# Side-chain replacements in a nanobody against LacA

The starting design was a 115-residue nanobody modelled against a largely helical patch of LacA, a subunit of galactose-6-phosphate isomerase. All structures and changes in binding described here came from computation, and none was measured.

Target sequence: MAIVVGADLKGTRLKDVVKNFLVEEGFEVIDVTKDGQDFVDVTLAVASEVNKDEQNLGIVIDAYGAGPFMVATKIKGMVAAEVSDERSAYMTRGHNNARMITVGAEIVGDELAKNIAKAFVNGKYDGGRHQVRVDMLNKMC

Starting nanobody: QLQLVESGGGLVQAGGSMRLSCAASRNVDLIYGGWHRQAPGKQRELVAKIFAGMTTYADSVKGRFTISRDNTKNTVYLQMNSLKVEDTAVYYCAAVPSETATQYWGQGTQVTVSS

Folding the sequences together gives this model.
Amino acid sequence: MAIVVGADLKGTRLKDVVKNFLVEEGFEVIDVTKDGQDFVDVTLAVASEVNKDEQNLGIVIDAYGAGPFMVATKIKGMVAAEVSDERSAYMTRGHNNARMITVGAEIVGDELAKNIAKAFVNGKYDGGRHQVRVDMLNKMC
Amino acid sequence: QLQLVESGGGLVQAGGSMRLSCAASRNVDLIYGGWHRQAPGKQRELVAKIFAGMTTYADSVKGRFTISRDNTKNTVYLQMNSLKVEDTAVYYCAAVPSETATQYWGQGTQVTVSS
Repeated sequence: MAIVVGADLKGTRLKDVVKNFLVEEGFEVIDVTKDGQDFVDVTLAVASEVNKDEQNLGIVIDAYGAGPFMVATKIKGMVAAEVSDERSAYMTRGHNNARMITVGAEIVGDELAKNIAKAFVNGKYDGGRHQVRVDMLNKMC
Repeated sequence: QLQLVESGGGLVQAGGSMRLSCAASRNVDLIYGGWHRQAPGKQRELVAKIFAGMTTYADSVKGRFTISRDNTKNTVYLQMNSLKVEDTAVYYCAAVPSETATQYWGQGTQVTVSS
């Protein structure tokens, strides 16, 4: 399992905070951030790496998180959530099989971002009755 | 696995027009299309991109170039009007299918604008 991270210019500082934290926690981290990418470009780059292994998870950071979230909803089979707290990150992983979260660097501070990342990557999909809704989402695009 | 084939390039006089086409090798839903160019001795630069109907253009081509997409033909187009000698470059198509989010590149087509 690898944790794929990416950010546009506005999200790069917080992405580095999250990346360094996850590495210290013992996770394999793949950073796809490149100069000159906007939120569309970086979200697609993260999704491409997440799609290489069904165990991979993605974290995209820009100014507000909303743009990357909207891009992710256009990717067939990708369940994503825009989150600003660790409980939403944990629950969407567990209930929705979210494989990508998006976070706003203008919305959350460093310690909250670490907690969000930790909650997301330590979560696991519960399956069962939740699969009906996940199947409905996957049919929409 | 997916191949992109550019066509429509060649020689054109300054002030002229040209249309580039980029066709995918199979029937896929393309969520992203783009054109980049590389002039001799320079780095590849974005010219235009389209994602979900939203278009973005380099400042140097804004108002002269139009990107469009026809998913029924799995094709991305670049209409280039009022061409300048400075537009001379190899033009590369990029596209992303919704299934994988992987970006694919064409092999490039030469556009030469003569004065």

Residues are numbered sequentially along each chain, not by an antibody scheme. All three of the nanobody's binding loops (CDRs) reached the target. In CDR1, Y32 lay against target L44. In CDR2, F51 rested on target V40, V71 and K74, while K49 formed salt bridges with target D38 and D41. In CDR3, S98 made a backbone-to-backbone hydrogen bond with target K76, T100 made a backbone hydrogen bond to target N51, and A101 sat against target A47 and I75.

Each round made one replacement in the parent sequence, the best design up to that point.

(1) A101→K ranked worse than the starting design and was dropped. The alanine methyl group had fitted against target A47 and I75, whereas the lysine variant could not be placed reliably. A long, charged side chain was probably a poor match for this small nonpolar site.

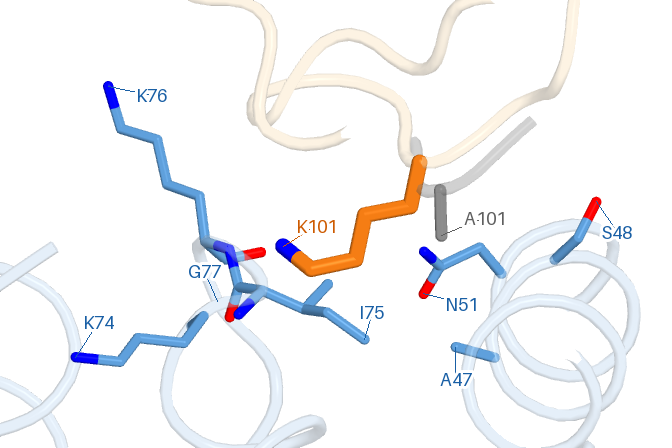
A101→K laid onto the earlier design's pose, with the old side chain in gray, the new one in orange and target residues, including A47 and I75, in blue. The close-ups each come from a single predicted structure, whose polar contacts are dashed; the text counts only contacts that most of the models share.

(2) E99→Y left the ranking about the same, so the parent sequence stood. Glutamate and tyrosine both only grazed target K76, which suggested that the position contributed little. Binder A101 gained a contact with target S48, without evident benefit.

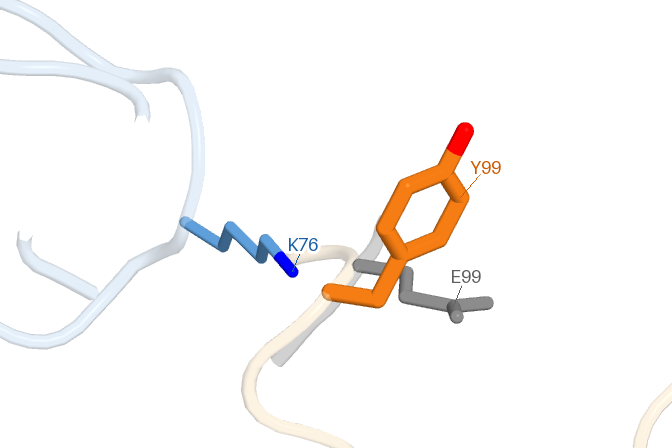
E99→Y beside target K76.

(3) F51→W underperformed in silico and was not kept. Phenylalanine had covered target V40, V71 and K74, but with tryptophan the binding geometry became uncertain. Both residues are aromatic, so the size or shape of the double ring was the likely difficulty.

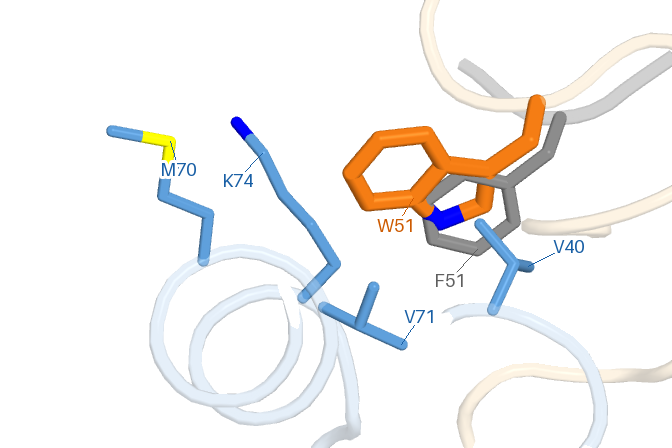
F51→W among target V40, M70, V71 and K74.

(4) T102→L was predicted to weaken binding, and threonine stayed. It had made only marginal contact with target S48, yet the leucine variant had no dependable placement. So slight a contact did not explain the loss.

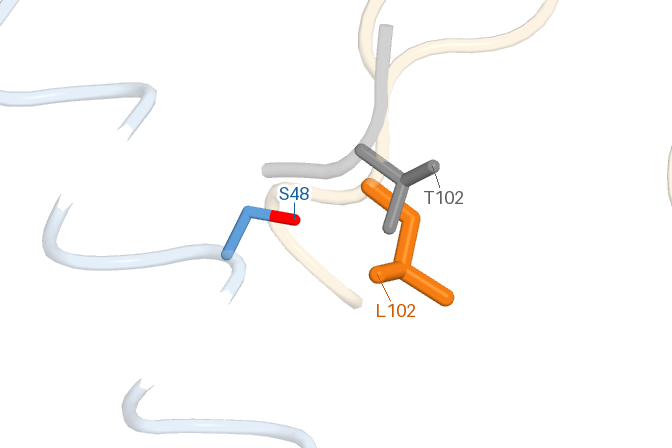
T102→L next to target S48.

(5) S98→A ranked better, and this variant became the parent sequence. The hydrogen bond with target K76 persisted, as it involved only main-chain atoms. Shedding the hydroxyl may have suited a close approach to the target, since a polar group is costly to bury without a partner, but the unchanged contact did not establish a cause.

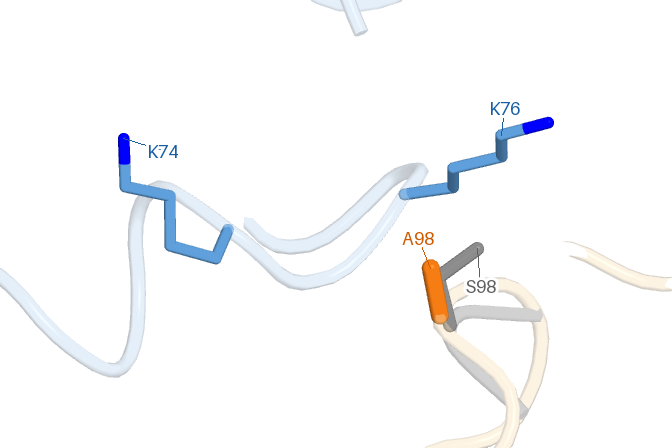
S98→A with target K74 and K76.

(6) E99→Q ranked about level with the new parent sequence and was not adopted. Glutamate had brushed target N51 and K76, and glutamine settled more closely against K76. Neither the closer contact nor the loss of negative charge appeared to matter much.

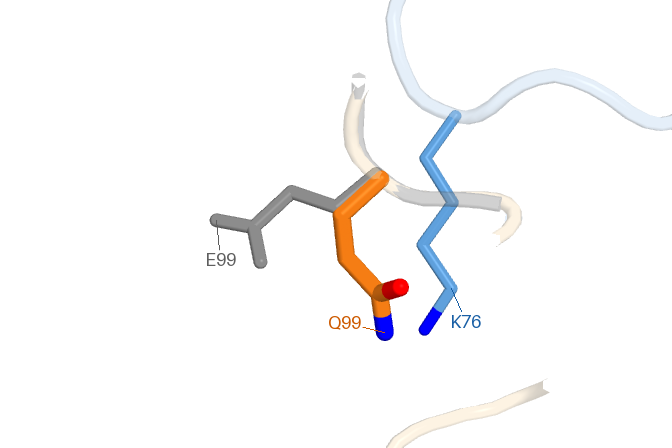
E99→Q alongside target K76.

(7) With Y32→V the design ranked worse, so tyrosine was retained. Both side chains contacted target L44, but the smaller valine presumably covered less of the helix surface. Keeping a contact partner did not guarantee an equally good fit.

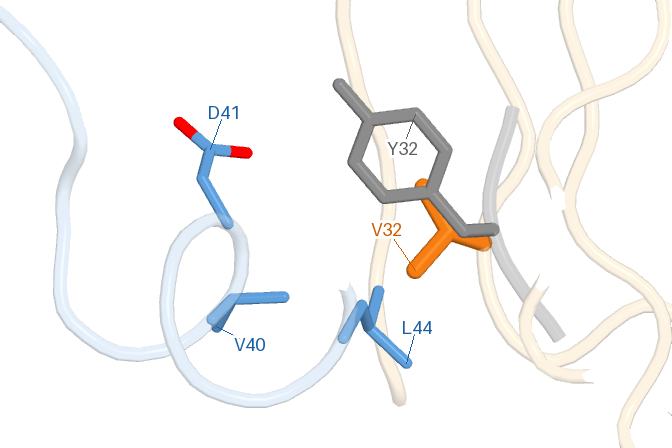
Y32→V facing target V40, D41 and L44.

(8) F51→I was predicted to weaken binding greatly and was discarded. The ring's contacts with target V40, V71 and K74 gave way to an ill-defined complex. Isoleucine is also hydrophobic, but its branched chain probably could not reproduce the reach and flat face of phenylalanine.

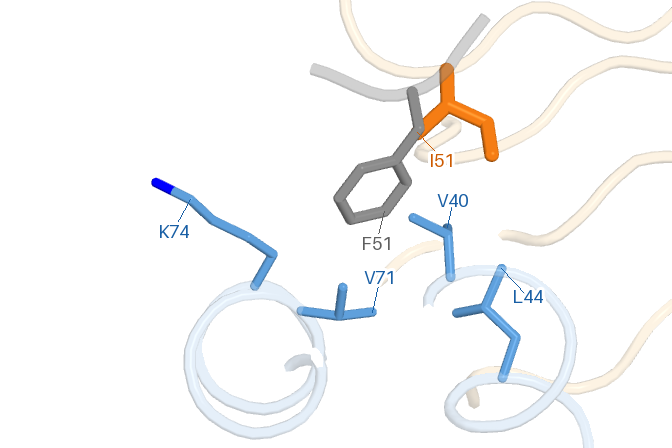
F51→I with target V40, L44, V71 and K74.

(9) A98→V ranked far worse, and alanine remained. The backbone there had been hydrogen-bonded to target K76, but no convincing arrangement emerged with valine. Serine and alanine had both allowed that bond, so valine's two extra methyl groups may have crowded the place where the main chains met.

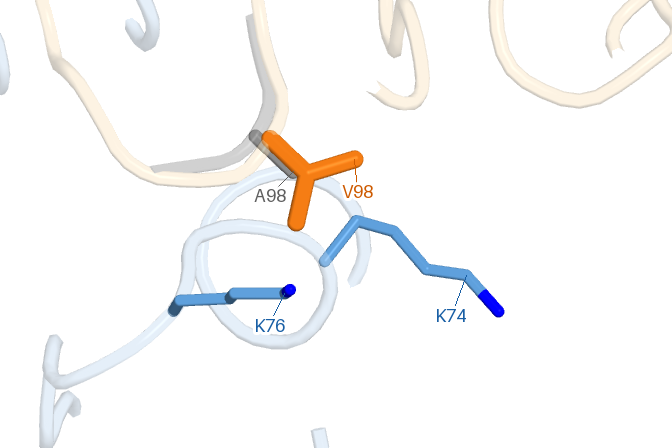
A98→V superimposed on the earlier design's pose, near target K74 and K76.

(10) V96→M underperformed by a wide margin in silico and was set aside. In the parent sequence this CDR3 valine leaned on target L44, whereas the methionine variant's position on the target was unclear. A longer, more flexible chain may not have fitted the space that valine filled.

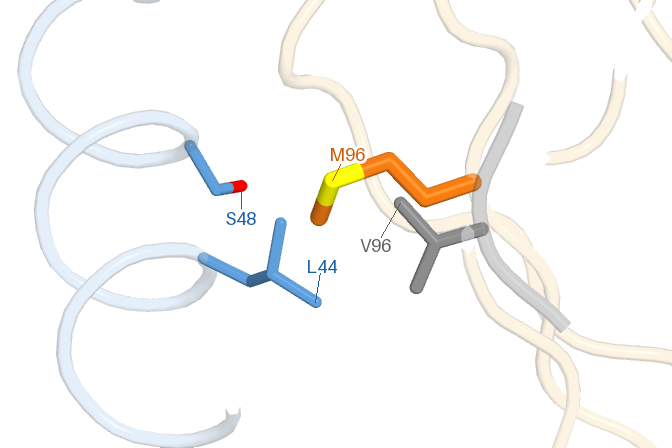
V96→M beside target L44 and S48.

(11) For T100→L the prediction was much weaker binding, and the parent sequence was kept. Threonine had made a backbone hydrogen bond to target N51, and the leucine variant yielded no trustworthy complex. A backbone bond alone did not explain such sensitivity to the side chain, although a larger nonpolar residue might have shifted the loop.

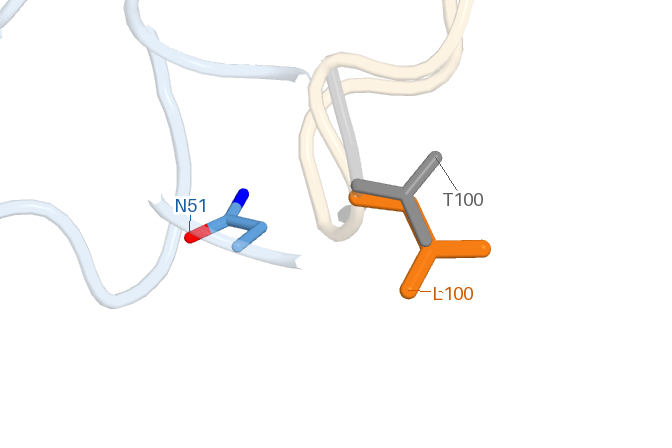
T100→L near target N51.

(12) F51→L ranked far worse and was rejected. Where phenylalanine had lain across target V40, V71 and K74, leucine gave no well-defined fit. Leucine branches farther from the backbone than isoleucine, so their shared result pointed to the missing ring more than to the position of the branch.

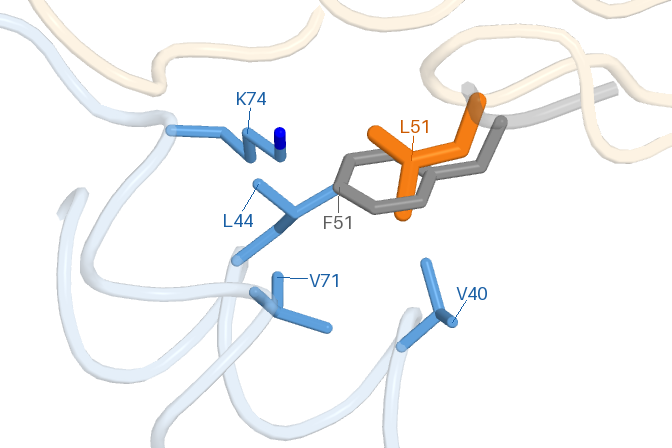
F51→L among target V40, L44, V71 and K74.

(13) A101→Y heavily underperformed the parent sequence in silico and went no further. Alanine had been tucked against target A47 and I75, and the tyrosine variant could not be positioned with confidence. Because tyrosine is uncharged, bulk seemed enough to account for the losses with both it and lysine.

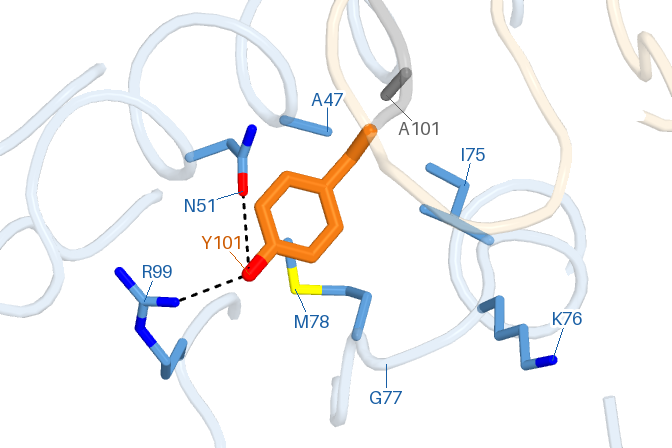
A101→Y with target residues including A47, N51, I75 and M78.

(14) F51→Q was predicted to weaken binding sharply, so phenylalanine again stayed. No reliable set of contacts replaced those with target V40, V71 and K74. Glutamine removed the ring and offered a polar amide to two valines, and both changes were probably unfavorable.

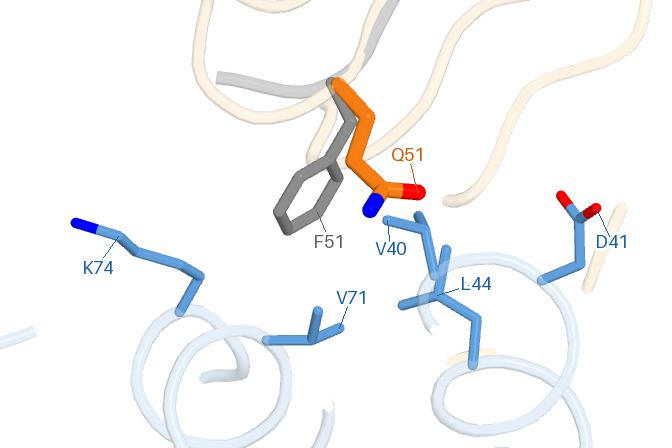
F51→Q laid onto the earlier design's pose, with target V40, D41, L44, V71 and K74.

(15) The CDR1 replacement I31→T ranked far worse and was not carried forward. Isoleucine had only skimmed target L44, K74 and I75, yet threonine left the binding mode unresolved. Those light contacts did not account for so large an effect. The isoleucine may instead have helped to shape its loop or shield the edge of the nonpolar patch.

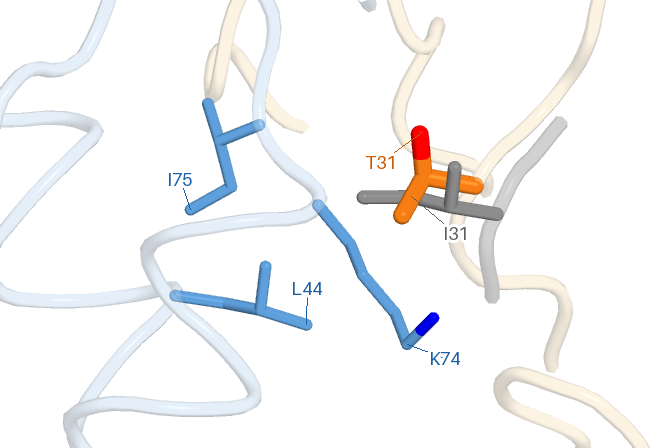
I31→T near target L44, K74 and I75.

(16) A101→R underperformed severely in silico, leaving the parent sequence unchanged. Alanine's fit against target A47 and I75 had no clear counterpart in the arginine variant, whose placement was doubtful. Together with lysine and tyrosine, arginine suggested that the site had little room to spare.

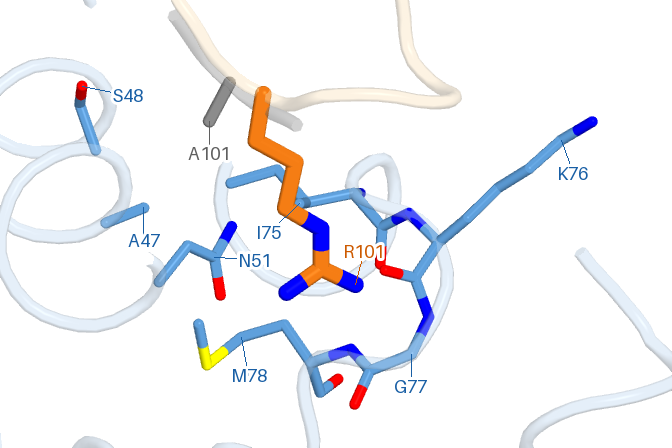
A101→R overlaid on the earlier design's pose, with target residues including A47, S48, N51 and I75.

(17) Q103→R was predicted to strengthen binding and entered the parent sequence. Glutamine had made no consistent contact with the target, whereas arginine formed a salt bridge with target D41. Its length and positive charge probably let CDR3 engage the acidic site that binder K49 already reached from CDR2.

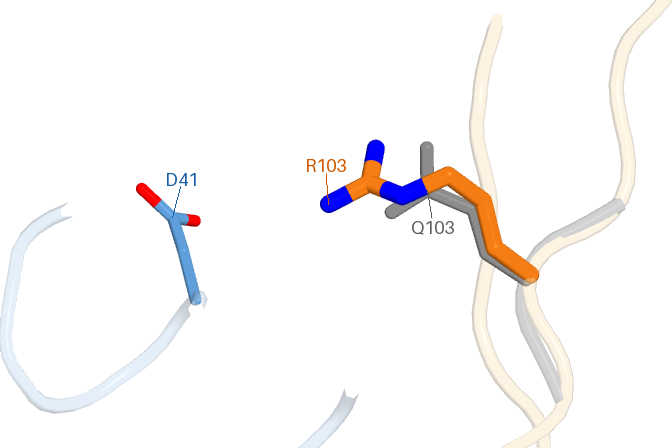
Q103→R with target D41.

The best design combined S98→A and Q103→R, and it ranked far better than the start. Its interface, predicted with moderate confidence, retained the original contacts and included the new salt bridge. In this model, binder Y32 also reached target V40, binder F51 and V96 met target L44, and binder A98 rested against target K76.

Final nanobody: QLQLVESGGGLVQAGGSMRLSCAASRNVDLIYGGWHRQAPGKQRELVAKIFAGMTTYADSVKGRFTISRDNTKNTVYLQMNSLKVEDTAVYYCAAVPAETATRYWGQGTQVTVSS

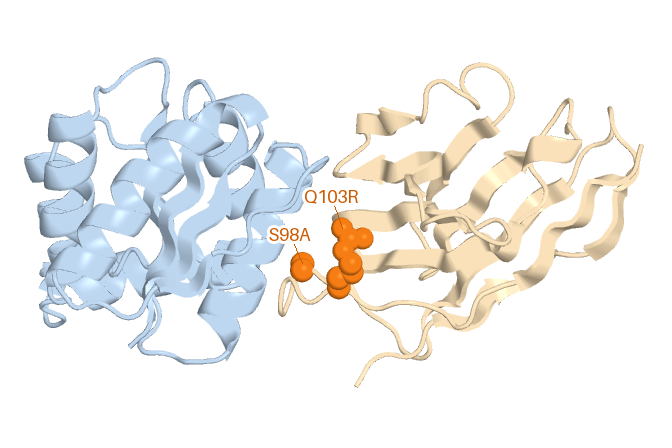
The whole final complex, with LacA in pale blue, the nanobody in pale orange and the side chains changed from the start, A98 and R103, as orange spheres.

Taken together, the predictions favored a binder that covered the nonpolar surface around target V40, L44 and V71 with closely matched side chains. Binder position 51 called for phenylalanine, which outranked a larger aromatic, two aliphatic residues and an amide. Y32, V96 and I31 were also preferred, though each was compared with only one alternative. Beside this surface, target D38 and D41 favored positive partners: binder R103 improved the ranking, and K49 bridged both acids but was never varied.

Along target A47, N51, I75 and K76, the predictions favored a CDR3 with small side chains and backbone hydrogen bonds, with alanine at binder positions 98 and 101 and threonine at 100 and 102. Binder position 99 tolerated both replacements tried. The changes to avoid were exchanging the phenyl ring at 51, shrinking 31 or 32, and putting larger side chains at 96, 98, 100, 101 or 102.